Fitting a nanobody to an Immunity 53 family protein

The surface covered by this nanobody was a stretch of strands and adjoining loops on an Immunity 53 family protein from Terriglobia, where hydrophobic side chains lay among charged and polar ones. Every structure described here, and every gain or loss in binding, was a computational estimate rather than a measurement.

Target sequence: MPPIEFLQSWYLAQCDGEWEHALGVTIETLDNPGWMVTIDLAGTPLEDHPMPPVRRELSPNDWLVCGVDHNRFRGQGDGQKLGEIIDIFQKWAAAKPGSRRSPR

Starting nanobody, numbered sequentially along its chain: QVQLVESGGGLVQAGGSLRLSCAASRRIPGLYGMAWFRQAPGKEREFVAKIKWDDGSTTYGDSVKGRFTISRDNAEYLVYLQMDSLKPEDTAVYYCAALVFSFVPNSARDFAYWGQGTQVTVSS

Backbone model:
Amino acid sequence: MPPIEFLQSWYLAQCDGEWEHALGVTIETLDNPGWMVTIDLAGTPLEDHPMPPVRRELSPNDWLVCGVDHNRFRGQGDGQKLGEIIDIFQKWAAAKPGSRRSPR
Amino acid sequence: QVQLVESGGGLVQAGGSLRLSCAASRRIPGLYGMAWFRQAPGKEREFVAKIKWDDGSTTYGDSVKGRFTISRDNAEYLVYLQMDSLKPEDTAVYYCAALVFSFVPNSARDFAYWGQGTQVTVSS
């Protein structure tokens, strides 16, 4: 599944009338320049699920940092990294045992 | 969007003091620490000082140890840099930056949010 389509589907699966009023997904640009992706995990199946940190610094124009801390996924990277940040989230989210969406 | 705003820069004579301030425009959820960097013309950004947000512990660049002091007001998301015994070599644009990852080595690239900078000029 393409990363952006996965993020859309994942977001909708978390929406229950409460989660999306207090929590959510933020995508913003950085002055570096680059991207920051923030995904709230509290109240989702990914709550308290650990992620190995990812850090790569190949050059000033080729860098990426992703991790989970305090039930929040964060990824930042250079201007070409938005898709890869979301892909890292997708692969980590798909590896969690029992991540099936509950019926509503 | 989070914005960091530095203030307190200016012109000062060698041996003098300045106090820089940095304010965040809103809360930074998951803030791990805040730091000061500086950049002189034609040079890369240089680490100056960092303060961890949870316990207030500090780290300094070798060139400023013993002369500069970083501090914070935790509740107000304010960070300060007291600069004493200033030298002409301290002339630079000073930037405030915020860190939201606990596992990074504090390269400038690891900081998520940056201020626009404030000029400090130290005349001889």

The binder's CDR3 loop made most of the starting interface. Its V100, F101 and F103 covered a patch including target P53, V65 and R74, while its R109, D110 and Y113 paired with target E57, R55 and E28, respectively. Each candidate was built from, and compared with, the best design so far, called the template.

Under F101→Y, the binder's predicted affinity fell. The phenylalanine had rested against target V65, C66, R74 and Q76, whereas the tyrosine candidate could not be placed reliably. Tyrosine adds only a hydroxyl, so the site may have lacked room or a partner for it.

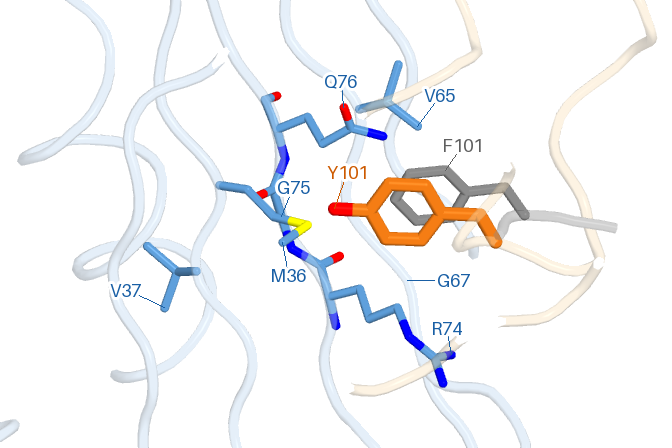
Binder F101→Y near target V65, R74 and Q76, with the old side chain gray, the new one orange and target residues blue. Throughout, dashed lines are the polar contacts of just the one model drawn; the text goes by what most predictions agree on, which may be fewer bonds.

F111→Y yielded a binder expected to grip the target less firmly than the template. Binder F111 had only grazed target N32, and the candidate had no dependable pose, so the contacts left this loss unexplained.

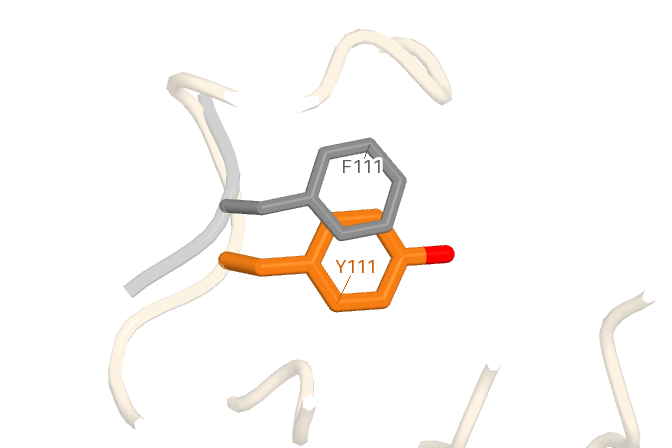
Binder F111→Y, with no target residue close enough to draw.

D110→F made the modelled binder far stickier toward the target. The aspartate's salt bridge with target R55 gave way to a ring lying against target E57 and V65, and the backbone of binder F111 gained a hydrogen bond to target N32. Burying nonpolar surface was probably worth more here than an ion pair competing with water. This candidate became the template.

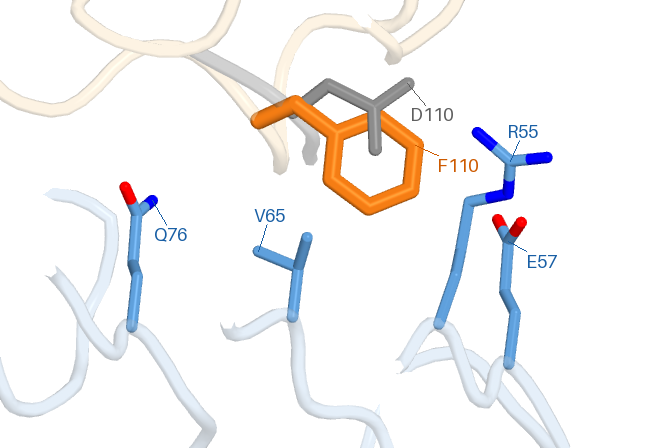
Binder D110→F beside target R55, E57, V65 and Q76.

What G30→I, F103→I and F111→L together did to predicted binding was reduce it sharply. Binder G30, in CDR1, had hardly reached the target, and F111 had bonded through its backbone, but F103 had covered target P53, V65 and G67. Losing that ring was a plausible cause, although with no trustworthy pose and simultaneous replacements, none could be singled out.

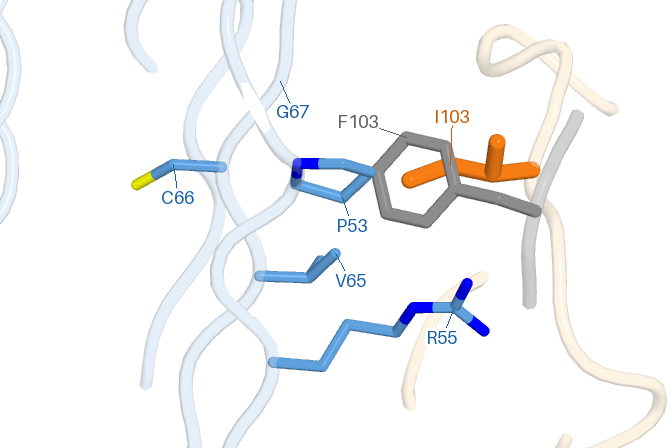
Binder F103→I beside target P53, R55, V65 and G67.

In computed binding, the V100→H candidate was improved. Histidine leaned on target R74 as valine had, so the contact changes lay elsewhere. Binder A112 and Y113 reached target M36, Y113 left target L30, and a hydrogen bond to target Q76 passed from the backbone of binder R109 to that of F110. The larger side chain may have resettled the loop, and it was carried forward.

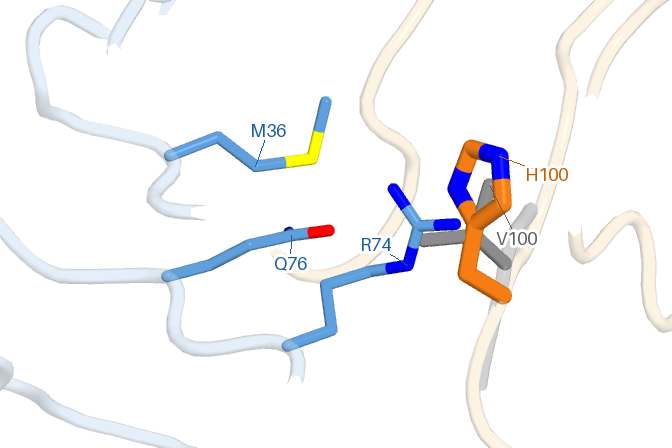
Binder V100→H beside target M36, R74 and Q76.

Under Y113→M, predicted affinity dropped steeply. The tyrosine had hydrogen-bonded to target E28 while lying against both E28 and M36, and with methionine the binder's placement became uncertain. A flexible chain with neither ring nor hydroxyl was probably a poor substitute at this partly polar spot.

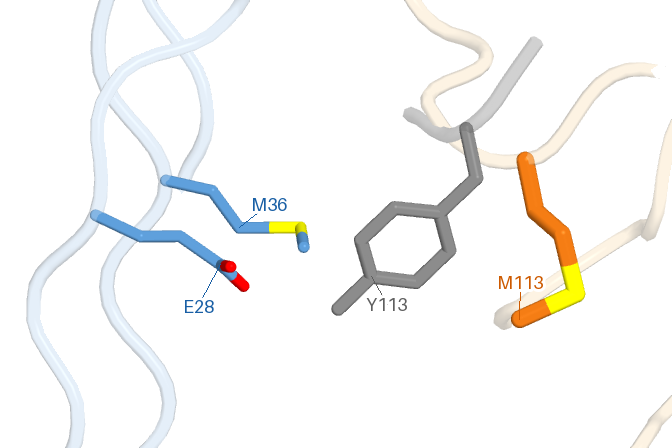
Binder Y113→M beside target E28 and M36.

H100→D yielded a binder predicted to hold the target far less firmly. Aspartate traded packing against target R74 for a salt bridge and a backbone hydrogen bond with it. However, binder P29 lost its own bond to that arginine, and binder Y32 and S102 picked up contacts around target D69. The attractive charge pair seemed to come with a less favorable seating of the loops.

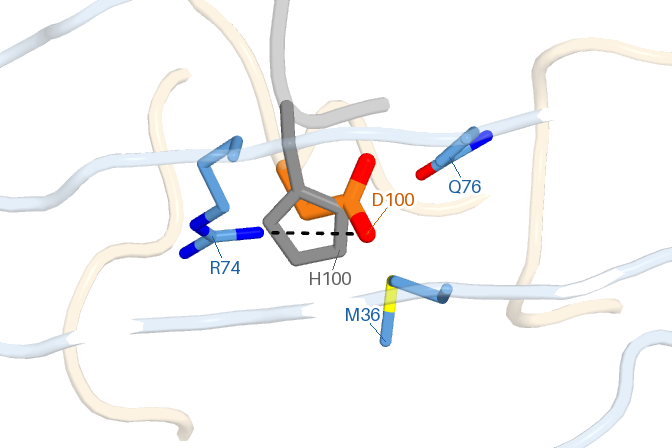
Binder H100→D beside target M36, R74 and Q76.

R109→N rendered the binder stickier in the predictions. Asparagine kept the backbone bond to target N32 and the contact with target W63, while exchanging the salt bridge to target E57 for a hydrogen bond. Binder S107 also bonded to that glutamate, and binder V104 settled against target R55 as F103 lost its backbone bond there. A shorter side chain may have let the loop fit more closely, and N109 entered the template.

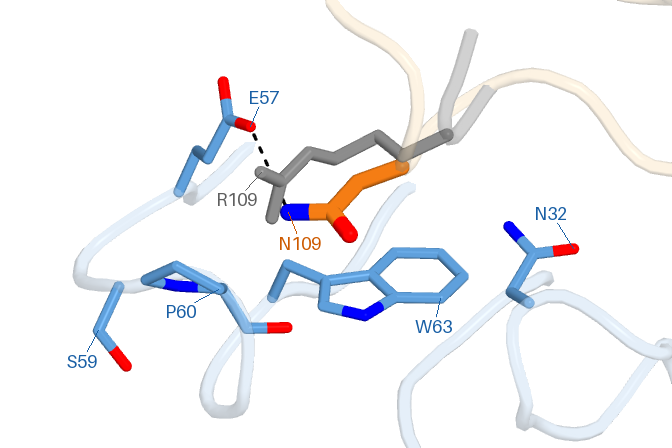
Binder R109→N beside target N32, E57 and W63.

The combined effect of G30→E, A108→L and Y113→F was to reduce computed binding. Binder E30 gained salt bridges with target R72 and R74, and L108, like the alanine, only brushed target N32. Binder F113 still touched target M36 but had no hydroxyl to bond with target E28. That loss may have outweighed the new charge pairs, though it was not tested alone.

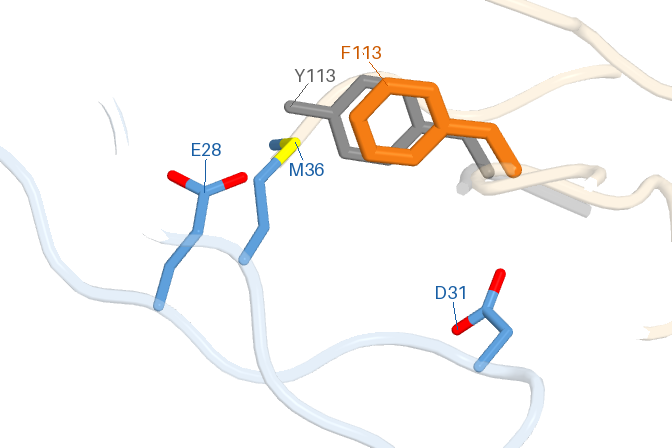
Binder Y113→F beside target E28, D31 and M36.

As for predicted binding, the V104→E candidate was badly impaired. Valine had lain along target R55, whereas glutamate made only a backbone hydrogen bond to it, with no salt bridge. Binder P105 also lost its contact with that arginine, and binder S102 engaged target D69, suggesting that the loop had shifted. Opposite charges placed near each other do not necessarily pair.

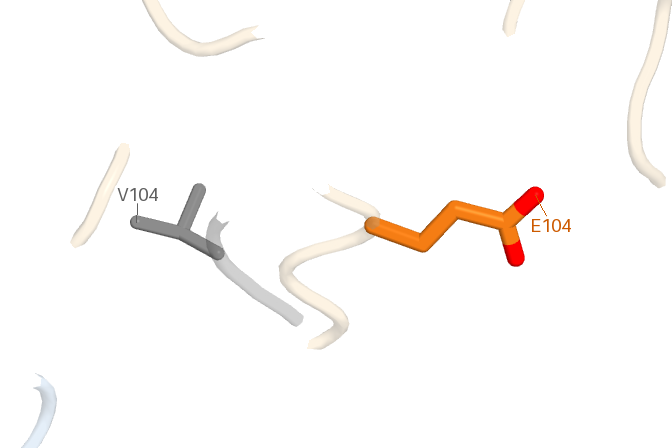
Binder V104→E, with the old binder overlaid on the new pose and no target residue close enough to draw.

Under H100→V, a return to the starting residue, modelled affinity moved downward. Valine still touched target R74, but binder F110 lost its backbone bond to target Q76 and binder A112 left target M36. This reversal supported the idea that histidine helped by arranging the surrounding loop.

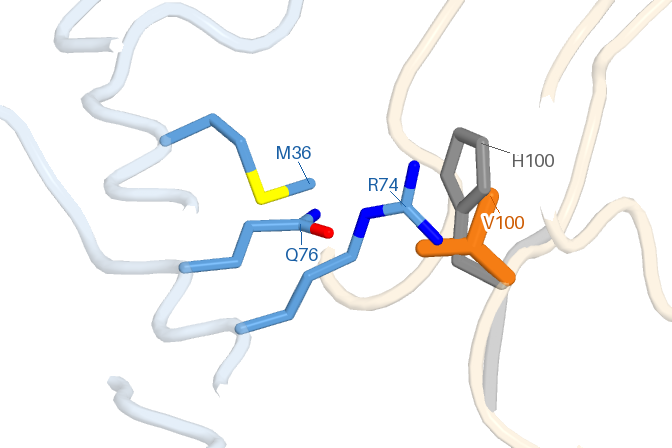
Binder H100→V beside target M36, R74 and Q76.

F103→S, N109→V and F110→R together gave a binder with a much weaker expected grip. No reliable pose emerged. The replacements removed rings that had flanked target V65, along with the amide bonded to target E57, and put a positive charge where the template met target R55. Any of these could have contributed.

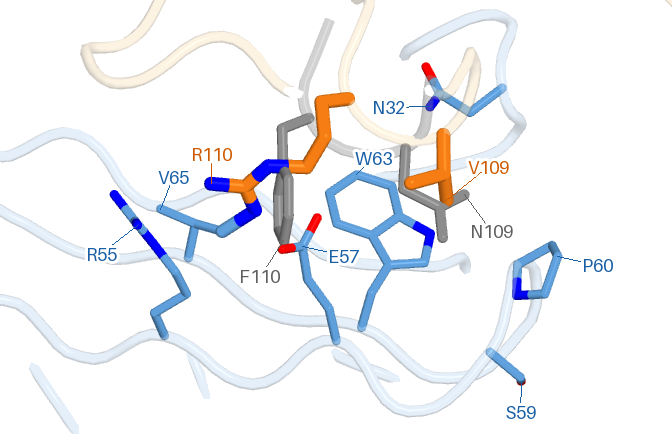
Binder F110→R and N109→V beside target R55, E57, W63 and V65.

G33→A, P105→D and A112→G together made the modelled binder stickier. Binder position 33 had no consistent target contact before or after. D105 replaced proline's packing against target R55 with a salt bridge, despite the nearby negative charge of target E57. G112 gave up alanine's contact with target M36 and bonded backbone to backbone with target D31, perhaps helped by glycine's flexibility. Binder H100 now reached target M36 and took over from F110 in bonding to target Q76. The whole set entered the template, with individual contributions unresolved.

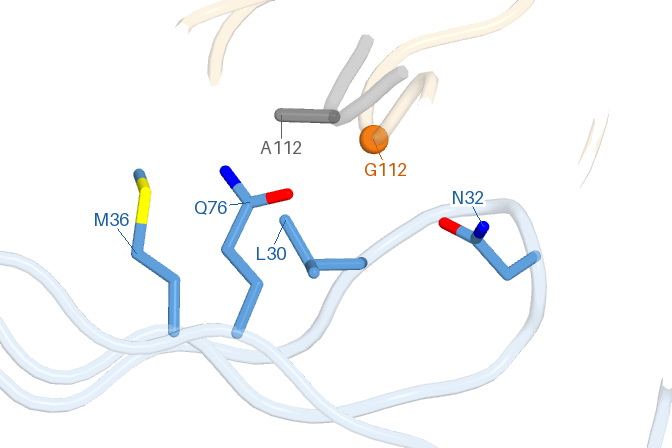
Binder A112→G beside target L30, N32, M36 and Q76.

What V104→T, N109→R and F110→D did to predicted binding was cut it severely. Threonine scarcely reached target R55, where valine had packed. The restored binder R109 and D110 remade their salt bridges with target E57 and R55, respectively, but D110 sat near the like charge of E57 and lacked the ring's contact with target V65. The result agreed with the earlier single replacements at 109 and 110, without isolating either.

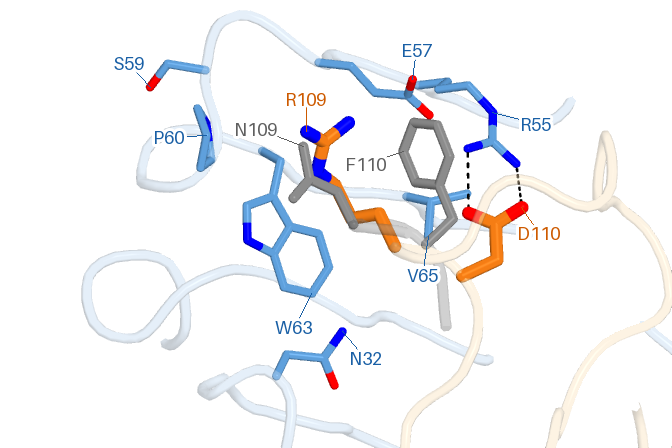
Binder N109→R and F110→D beside target R55, E57, W63 and V65.

In computed binding, H100→D on this newer template was greatly impaired. Aspartate again formed a salt bridge with target R74, at the expense of histidine's packing against target M36 and R74 and its bond to Q76. Binder S102 once more engaged target D69, hinting at a similar loop shift.

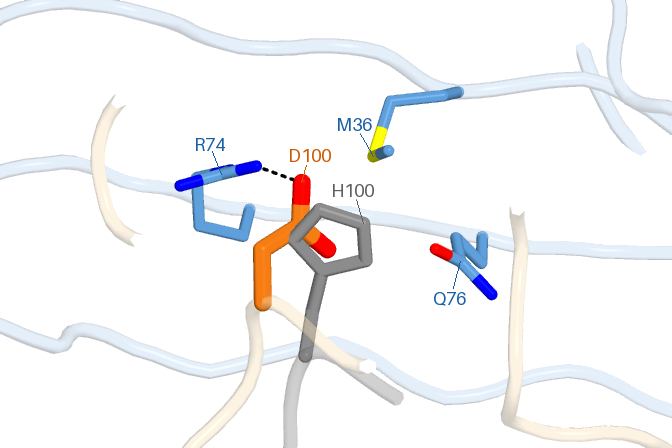
Binder H100→D near target M36, R74 and Q76.

Under F101→I, expected affinity fell a long way. Isoleucine still touched target V65, R74 and Q76 but missed C66 and G75, and neighboring binder H100 lost its hold on target R74 and Q76. Together with the tyrosine result, this suggested a site suited to a flat, wholly nonpolar ring.

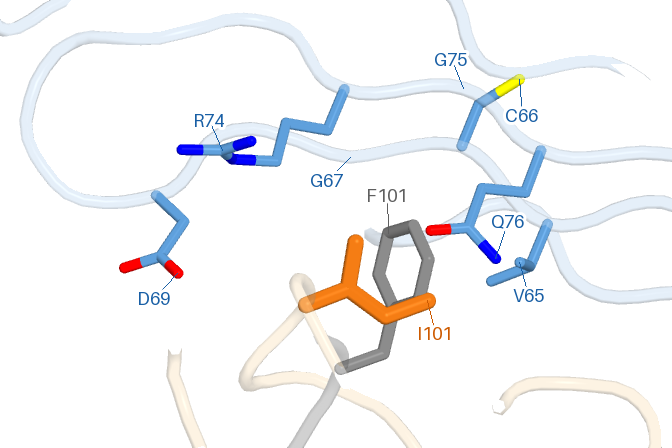
Binder F101→I beside target V65, C66, R74, G75 and Q76.

The best design overall carried G33→A, V100→H, P105→D, R109→N, D110→F and A112→G. It was predicted to bind far better than the starting nanobody, and its interface was modelled with confidence.

Final sequence: QVQLVESGGGLVQAGGSLRLSCAASRRIPGLYAMAWFRQAPGKEREFVAKIKWDDGSTTYGDSVKGRFTISRDNAEYLVYLQMDSLKPEDTAVYYCAALHFSFVDNSANFFGYWGQGTQVTVSS

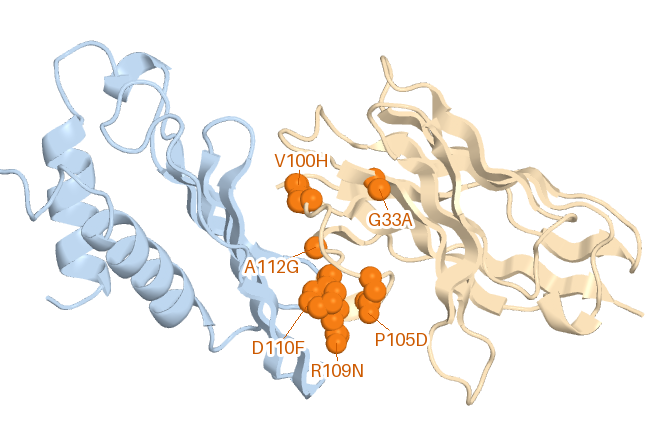
The final complex, with the target pale blue, the binder pale orange and side chains that differ from the start as orange spheres.

For this target, the predictions favored a CDR3 with phenylalanines at 101, 103 and 110 gathered around target V65, although 103 was only changed in combination. Around them they favored histidine at 100 against target M36, R74 and Q76, asparagine at 109 beside target E57 and W63, and tyrosine at 113 bonding to target E28. Valine at binder 104 and phenylalanine at 111 were worth keeping, while A33, D105 and G112 were supported only as a group. The main things to avoid were removing the aromatic rings, adding a hydroxyl at 101 or 111, and trading packing for an acidic side chain at 100, 104 or 110, even with a target arginine nearby.